The target is a predicted thiol-disulfide isomerase or thioredoxin from the bacterium Microbulbifer, and the sequence shown may be one domain of a longer protein. Proteins of this family typically exchange disulfide bonds through a pair of cysteines set two residues apart. The binder is a nanobody of 126 residues, numbered here sequentially along the chain, not by an antibody scheme. Nobody has measured binding here: the structures and the effects of every change alike come from a structure prediction model.

Target sequence: MTIIRSVACLWLAAAISACSDGAGELATIDGESIEPSGKVLLVNYWAEWCKPCREEIPELNHLAGGDAGVQVVGVNYDQLPAATIAAQAAKLGIEFPVLAAEPAGRWGQPRPEVLPTTFIIGADGEWRQTLVGPQTEESLRAALKQSRL

Starting binder sequence: QVQLVESGGGLVQAGDSLRLSCAASGRIFGIETIAWFRQAPGKEREFVAAIDWDDGITYYADSVRGRFTISKDNAKNTVNLRMNSLKSEDTAIYYCAATVPTGITGGRPTGVEIYWGQGTQVTVSS

Structure prediction before any mutation:
Amino acid sequence: MTIIRSVACLWLAAAISACSDGAGELATIDGESIEPSGKVLLVNYWAEWCKPCREEIPELNHLAGGDAGVQVVGVNYDQLPAATIAAQAAKLGIEFPVLAAEPAGRWGQPRPEVLPTTFIIGADGEWRQTLVGPQTEESLRAALKQSRL
Amino acid sequence: QVQLVESGGGLVQAGDSLRLSCAASGRIFGIETIAWFRQAPGKEREFVAAIDWDDGITYYADSVRGRFTISKDNAKNTVNLRMNSLKSEDTAIYYCAATVPTGITGGRPTGVEIYWGQGTQVTVSS
Repeated sequence: MTIIRSVACLWLAAAISACSDGAGELATIDGESIEPSGKVLLVNYWAEWCKPCREEIPELNHLAGGDAGVQVVGVNYDQLPAATIAAQAAKLGIEFPVLAAEPAGRWGQPRPEVLPTTFIIGADGEWRQTLVGPQTEESLRAALKQSRL
Repeated sequence: QVQLVESGGGLVQAGDSLRLSCAASGRIFGIETIAWFRQAPGKEREFVAAIDWDDGITYYADSVRGRFTISKDNAKNTVNLRMNSLKSEDTAIYYCAATVPTGITGGRPTGVEIYWGQGTQVTVSS
């Protein structure tokens, strides 16, 4: 039956482009992984040499420590080896998990051209908003309230 | 709004030194940081070193720490990268980049845009 073979090709194509790519686990620099589904995800792009990124980190740490419904993850803009990223993160006082690799294209968004940039990803794994420039805990909480829709 | 021109690249032998310069022009008063990046054949562009424009604080990738020195010449609006003890793995196109605040956003802190030069080739033969 040729329909079954055609359906199998459609399922293979659908599986290749399926939601698992947008909802899959995120590997961190410490060898662990983060399951993002069920939580709002903040994806913060940073670099050691980026002054407003460095100044924003305490605001992100405080937010990450205070809300079980929100997961903050960092992405090193320089795409350095995991050990180097870990040393920079420790020096900068980053307290939230940092991804092992840049998740380029994962949420249909281009690589940021302004640093810092924070993506807000809904609990369903869909991009909601891009926050360009450094944020405060207050601006982050306001954006989260708007984006939970 | 900011133009960056790299110079000083070339072919050298392992163990040699080389000095790269990045000349900044245009709206240079907005620059916060000047950085050097490099891209080897078949690899992604990687961070090398940076210097804060106003306070002169420097940052280095671990792979170049102790061998490379970044400095700023205020009189010429240039940033120099002195590269000592060069190795074959330092072979790359070296790019200068500048970060500039994106402007005024209702009194809120702004992020930075990144402006890139065209690059200068450094080749280290063994």

The site surrounds the cysteine pair. On the target, Trp49 offers a broad aromatic face, with Glu48 beside it and the basic residues Lys51 and Arg54 close by. Around them lie Pro52, a loop from Tyr77 to Leu80, a stretch from Glu113 to Pro116, and Gly133 and Pro134. In the starting model, the binder's Phe37, Phe47, Ala50, Thr99 and Ile114 all rest against the target's Trp49. Its Asp52 and Asp54 form salt bridges with the target's Arg54 and Lys51, while its Val112 meets the target's Pro52 and Leu115. This starting design is the first parent; each step below tries one or more swaps on the parent of the moment.

The first step puts alanine in place of Gly111, in the binder's third loop (CDR3). The glycine makes only light contact with the target, along Val114 to Pro116 and at Gly133 and Pro134. The glycine-to-alanine change is predicted to be neutral for binding, and the parent stays. Alanine keeps the same light contacts and adds a faint one to the target's Val132. A single methyl group is probably too small to matter here.

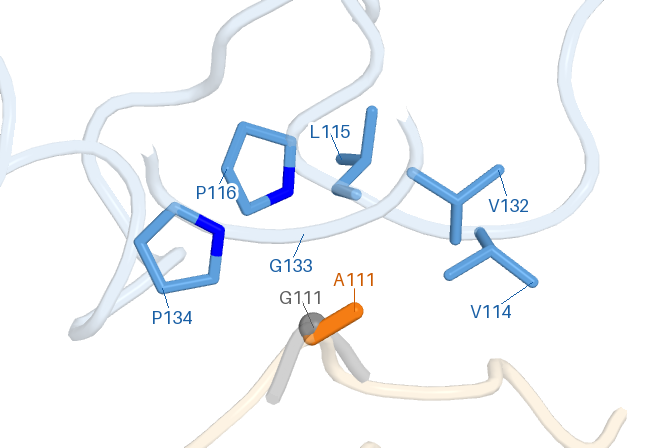
Alanine in place of Gly111, near the target's Val114, Leu115, Pro116, Val132, Gly133 and Pro134; the old side chain is gray, the new one orange and the target's residues blue. In every panel, a dashed line is a polar contact in that particular model; the text counts only contacts that most of the models share.

The next step joins two swaps: isoleucine in place of Asp52, in the second loop (CDR2), and threonine in place of Val112, in CDR3. Asp52 holds a salt bridge with the target's Arg54. Val112 lies against the target's Pro52 and Leu115, and its backbone hydrogen-bonds to the backbone of Leu115. Quick pass on the pair: it seems to hurt binding, by a large predicted margin, so the parent stays. The model no longer places either residue with confidence. Isoleucine cannot pair with a basic residue and threonine is more polar than valine, so either swap could contribute; the step does not separate them.

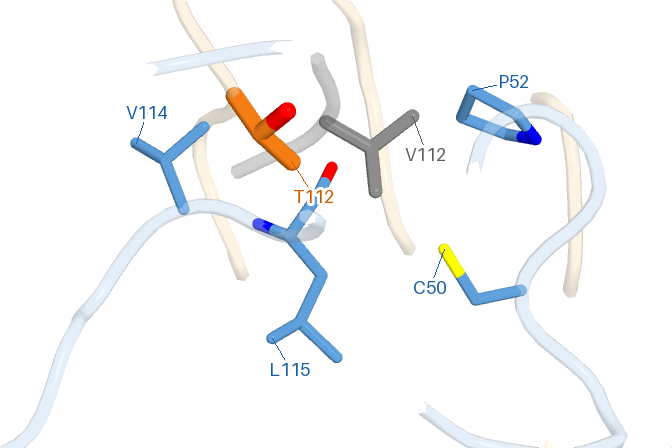
Threonine in place of Val112, laid onto the earlier design's pose, with the target's Cys50, Pro52, Val114 and Leu115.

Position 111 returns with glutamine in place of Gly111, where the glycine has the same light contacts as before. Glutamine here is a predicted loss for binding, of plain size, and the parent is kept. The new side chain has no reliable placement. Since alanine is tolerated at this spot, the likely trouble is glutamine's greater bulk, perhaps with its polarity.

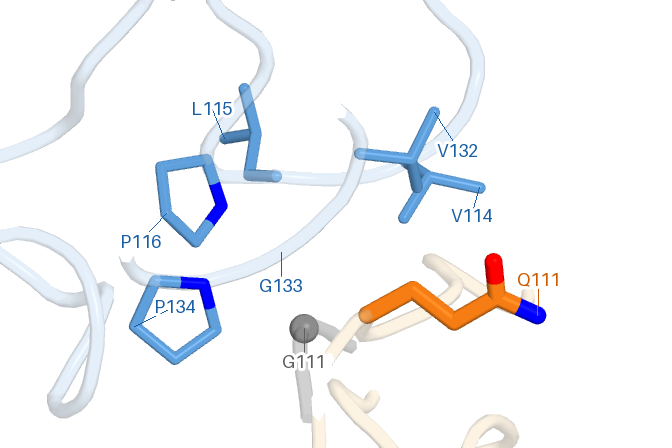
Glutamine in place of Gly111, near the target's Val114, Leu115, Pro116, Val132, Gly133 and Pro134.

Attention moves to the first loop (CDR1), with threonine in place of Ile28. The isoleucine has no lasting contact with the target. One would expect the threonine variant, compared with the parent, to bind the target just as tightly, and the parent is unchanged. Threonine does not reach the target either, which fits the lack of effect.

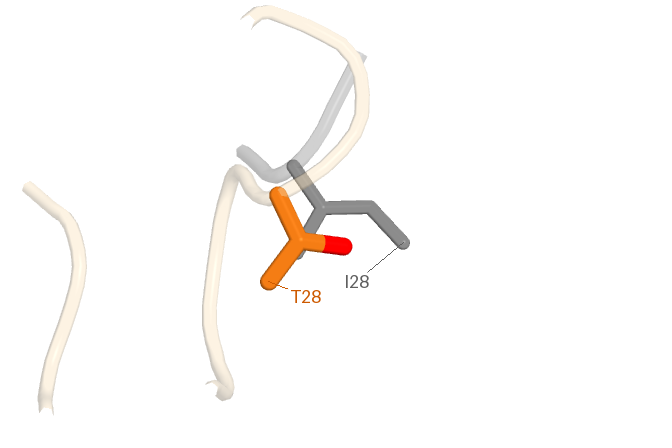
Threonine in place of Ile28, with no target residue close enough to be drawn.

Three swaps come together next: arginine in place of Tyr59 in CDR2, and proline in place of Thr102 and tyrosine in place of Glu113 in CDR3. Tyr59 rests against the target's Glu48 and hydrogen-bonds to its Arg54. Thr102 lies on the target's Val114, and the binder's Glu113 lightly meets the target's own Glu113 and Val114. The triple change is predicted to hurt binding badly, and the parent stays. None of the three new residues is placed reliably. Arginine would bring positive charge towards the target's Arg54, a plausible part of the cost, but the swaps cannot be told apart.

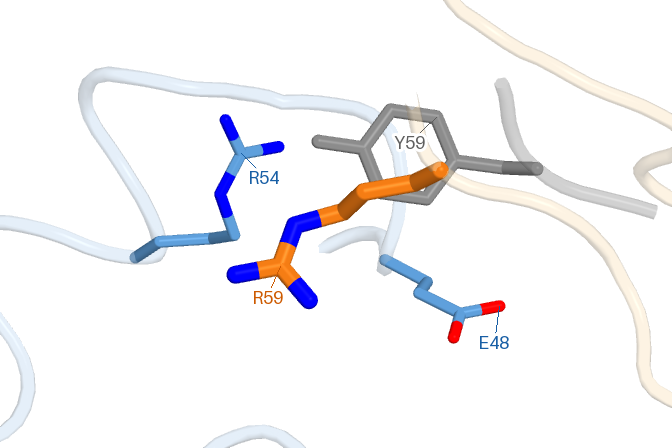
Arginine in place of Tyr59, beside the target's Glu48 and Arg54.

The following step sets tryptophan in place of Glu32, in CDR1, and leucine in place of Thr99, in CDR3. Glu32 sits at the margin, just reaching the target's Lys51 and Pro52, while Thr99 rests against the target's Trp49. Quick pass on this pair: it seems to hurt binding, plainly though not drastically in the model. The parent is retained. Neither new side chain is confidently positioned. Both are larger than what they replace, so crowding is a reasonable guess, with the blame undivided.

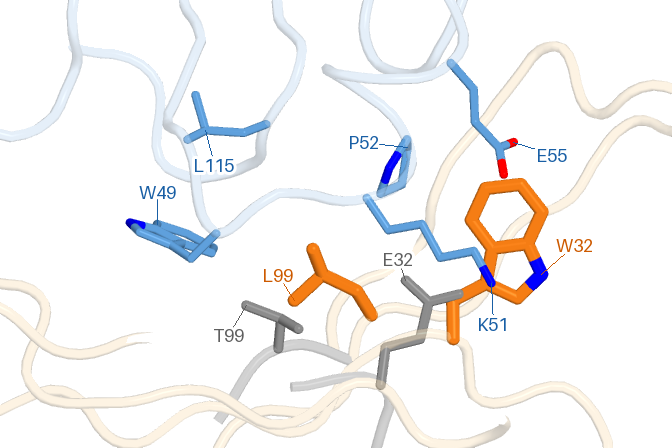
Tryptophan in place of Glu32 and leucine in place of Thr99, with the target's Trp49, Lys51, Pro52, Glu55 and Leu115.

Serine in place of Phe29 is another CDR1 swap, at a residue with no steady contact to the target. The phenylalanine-to-serine swap is predicted to be binding-neutral, and the parent carries on. Serine makes no steady contact either, so a large change in size and polarity here seems to pass unnoticed at the interface.

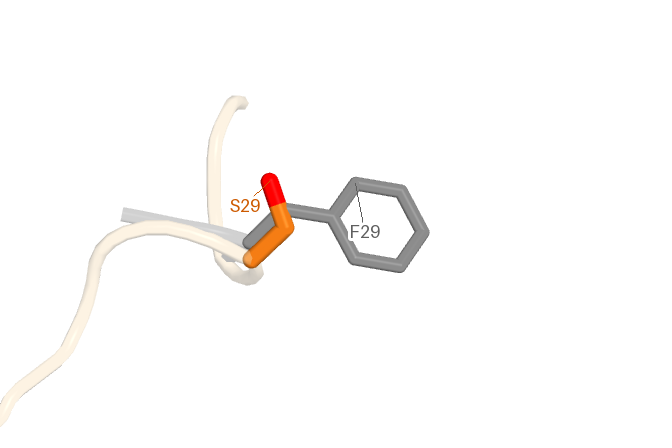
Serine in place of Phe29, with no target residue close enough to be drawn.

Now lysine takes the place of Thr99 and valine the place of Thr33, in CDR1. Both threonines meet the target's Trp49, Thr99 firmly and Thr33 only lightly. One would expect the double variant, compared with the parent, to bind the target much more weakly, and the parent stays. The model gives no trustworthy position for either residue. A long, charged lysine is a poor match for the spot Thr99 fills against an aromatic ring, though valine's share remains unknown.

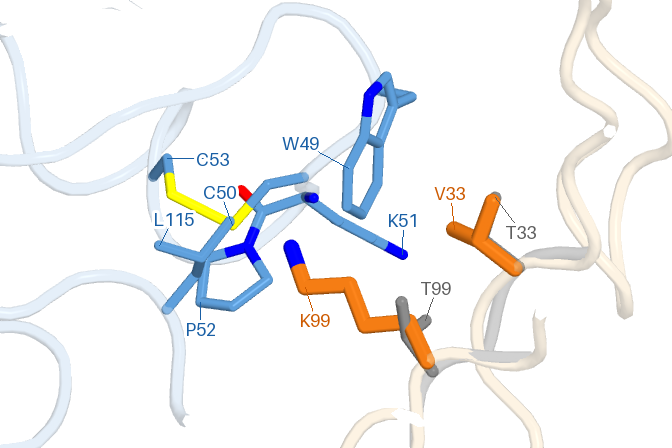
Lysine in place of Thr99 and valine in place of Thr33, laid onto the earlier design's pose, with the target's Trp49, Cys50, Lys51, Pro52, Cys53 and Leu115.

A lone swap follows at the same CDR3 position: asparagine in place of Thr99, which still lies against the target's Trp49. The threonine-to-asparagine change is predicted to hurt binding, to a plain degree, so the parent is not replaced. Asparagine's placement is uncertain. It is somewhat larger and more polar than threonine, and either trait may suit the tryptophan less well.

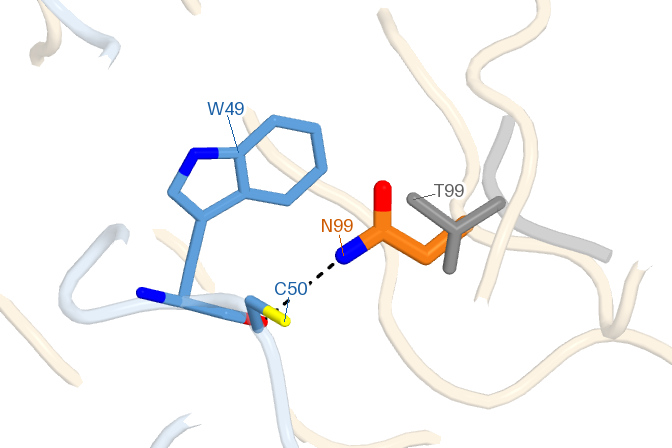
Asparagine in place of Thr99, near the target's Trp49 and Cys50.

Another triple step has tyrosine in place of Asp52, phenylalanine in place of Tyr59 and proline in place of Gly111. Asp52 still pairs with the target's Arg54, Tyr59 touches Glu48 and hydrogen-bonds to that same arginine, and Gly111 makes its light contacts around the target's Val114 to Pro116. Quick pass on the three: together they seem to hurt binding, by a plain predicted amount. The parent remains. All three new residues lack a dependable pose. Tyrosine gives up the negative charge that faces the target's arginine, one likely cost among several possible ones.

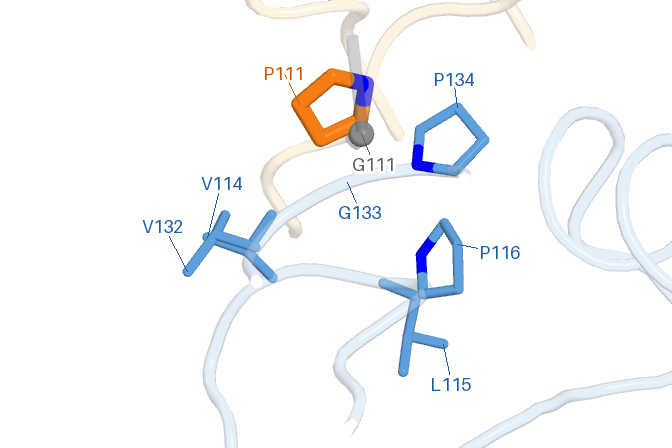
Proline in place of Gly111, near the target's Val114, Leu115, Pro116, Val132, Gly133 and Pro134.

The next swap is alanine in place of Pro101, a CDR3 residue with no steady contact to the target. Alanine here is a large predicted gain for binding, and this variant becomes the parent. The new alanine does not touch the target either. Instead, the contacts shift elsewhere: the binder's Ala35 and Ala97 now rest on the target's Trp49 and Phe37 reaches its Asp78, while Phe47 and Ala50 leave Trp49. These exchanges do not clearly explain so large an effect. Proline restricts the backbone and alanine does not, so the loop may simply settle better.

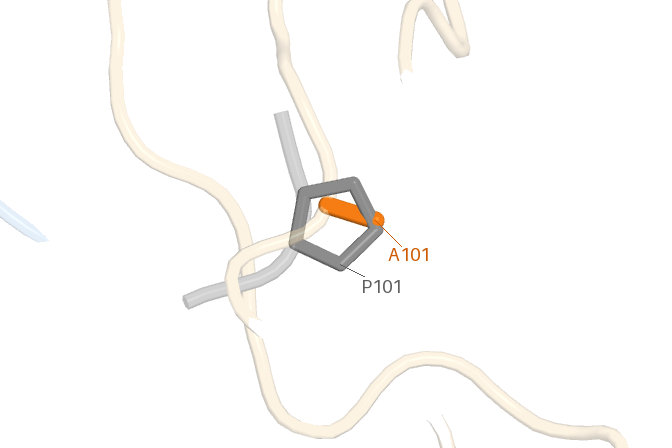
Alanine in place of Pro101, with no target residue close enough to be drawn.

Three CDR3 swaps are then made on the new parent: alanine in place of Thr99, leucine in place of Thr102 and threonine in place of Ile104. Thr99 lies on the target's Trp49, Thr102 lies on its Val114, and Ile104 has no steady contact. One would expect the triple variant, compared with the parent, to bind the target far more tightly, and it becomes the parent. Ala99 and Leu102 keep their predecessors' partners, and Thr104 still touches nothing on the target. Phe37 now meets the target's Tyr77, and Phe47 returns to Trp49 and gains a backbone hydrogen bond with Asp78. In exchange, the salt bridge from Asp52 to the target's Arg54 disappears, as do the Thr33 hydrogen bond to the backbone of Trp49 and the Ala35 contact with that residue. Leucine offers the target's valine more nonpolar surface than threonine does, which may help, but the gain belongs to the set.

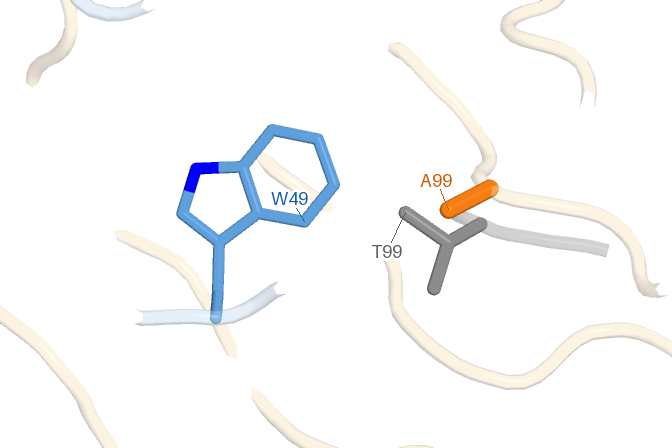
Alanine in place of Thr99, against the target's Trp49.

The step after this tries tyrosine in place of Ala50, in CDR2, with methionine in place of Ile114, in CDR3. Both old residues rest against the target's Trp49, and Ile114 also has a backbone hydrogen bond with the target's Glu113. The paired change is predicted to hurt binding, plainly, and the parent stays. Tyr50 touches the target's Glu48 and Trp49, and Met114 touches Trp49 and Leu115. The whole pose shifts, however: Phe37 loses Tyr77, and Phe47 loses both Trp49 and its hydrogen bond with Asp78, while Asp52 regains Arg54. The larger tyrosine may push the binder aside, though methionine could share the blame.

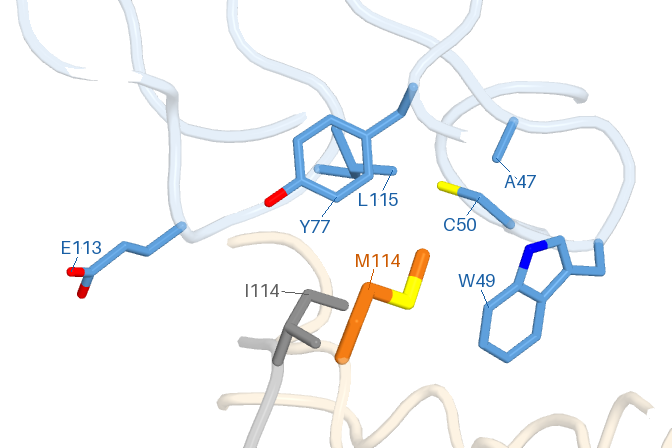
Methionine in place of Ile114, with the target's Ala47, Trp49, Cys50, Tyr77, Glu113 and Leu115.

Leucine in place of Thr33 and alanine in place of Thr110 come next. Thr33 now lies squarely on the target's Trp49, while Thr110 just reaches its Pro52 and Pro134. Quick pass on these two: they seem to hurt binding, again by a plain predicted margin, and the parent is kept. Leu33 still rests on Trp49, and Ala110 lightly meets the target's Gly133 and Pro134. Asp52 gains a salt bridge with the target's Lys51, but Ala50 loses its contact with Trp49. Leucine's extra bulk may cause that loss; the two swaps are not separated.

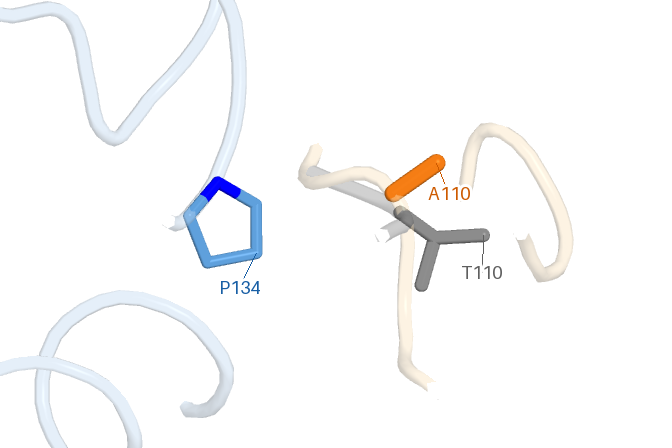
Alanine in place of Thr110, near the target's Pro134.

Position 33 is tried again, with valine in place of Thr33 and, alongside it, arginine in place of Glu113 in CDR3. Thr33 rests on the target's Trp49. The binder's Glu113 lies against the target's Val114 but sits close to the target's Glu113, like charge facing like. The pair is a predicted gain for binding, plain in size, and the variant becomes the parent. Val33 stays on Trp49, and Arg113 keeps Val114 while forming a salt bridge with the target's Glu113. The binder's Asp52 and Asp55 both now pair with the target's Lys51. Turning a repulsion into an attraction is the likeliest help, although valine's part is not isolated.

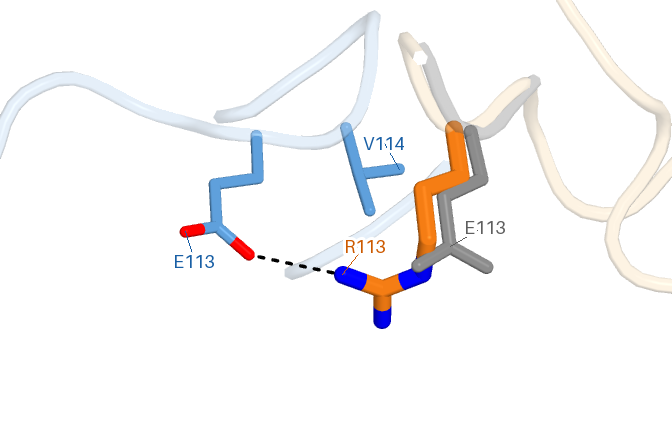
Arginine in place of Glu113, with the target's Glu113 and Val114.

Two tryptophans are then introduced, in place of Val33 and in place of Val112. Val33 covers part of the target's Trp49, and Val112 lies against the target's Leu115 while its backbone hydrogen-bonds to that residue. One would expect the double-tryptophan variant, compared with the parent, to bind the target far more weakly, so the parent stays. Neither tryptophan is confidently placed. Each is much larger than valine, and there may be no room for one or both.

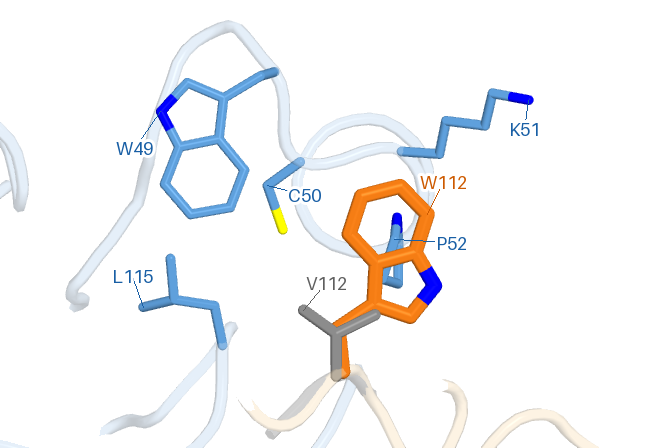
Tryptophan in place of Val112, with the target's Trp49, Cys50, Lys51, Pro52 and Leu115.

Phenylalanine in place of Tyr59 is now tested alone. The tyrosine rests on the target's Glu48 and Trp49 and hydrogen-bonds to its Arg54. The tyrosine-to-phenylalanine change is predicted to be neutral for binding, and the parent is kept. Phenylalanine holds the contacts with Glu48 and Trp49 and loses only the hydrogen bond. The ring therefore seems to matter more than the hydroxyl group.

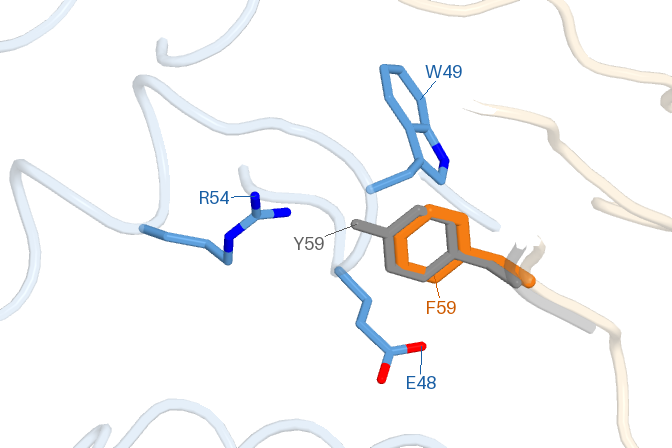
Phenylalanine in place of Tyr59, near the target's Glu48, Trp49 and Arg54.

The best design overall is thus the parent from the valine and arginine step. It differs from the start by six swaps: Val33, Ala99, Ala101, Leu102, Thr104 and Arg113. It is predicted to bind far better than the starting design, with a confidently modelled interface.

Final binder sequence: QVQLVESGGGLVQAGDSLRLSCAASGRIFGIEVIAWFRQAPGKEREFVAAIDWDDGITYYADSVRGRFTISKDNAKNTVNLRMNSLKSEDTAIYYCAAAVALGTTGGRPTGVRIYWGQGTQVTVSS

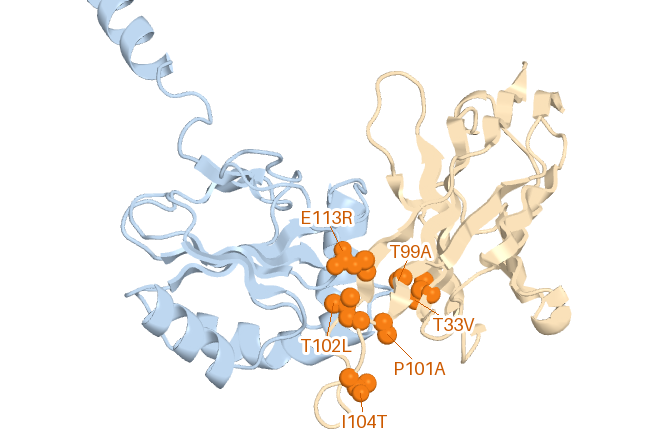
The whole final complex, with the target in pale blue, the binder in pale orange and the side chains that differ from the start as orange spheres.

What this target wants, as far as the predictions go, is a closely fitted nonpolar surface over its Trp49, framed by well-placed charges. The binder's Val33, Phe47, Ala50, Tyr59, Ala99 and Ile114 all meet that tryptophan. The predictions favor small side chains at 99, where asparagine alone costs binding and leucine and lysine fail in company. They also favor a modest one at 33, where valine sits in the final design while leucine and tryptophan appear only in losing pairs. At 59 an aromatic ring is enough.

Along the target's Glu113 to Leu115, the final model has leucine at 102, valine at 112 and arginine at 113. The arginine answers the target's Glu113, where a glutamate would face like charge. Position 111, at the edge of this stretch, accepts glycine or alanine but not glutamine. On the other side, acidic residues at 52 and 55 suit the target's Lys51; both replacements tried at 52 remove the charge and come with losses, though never alone. Phe37 and Phe47 meet the loop around the target's Tyr77 and Asp78, and are never varied here.

The things to avoid are bulk or added polarity against Trp49, positive charge near Arg54, and negative charge near Glu113. Residues without contact deserve a look too: swaps at 28 and 29 change nothing, yet replacing the proline at 101 brings a large predicted gain.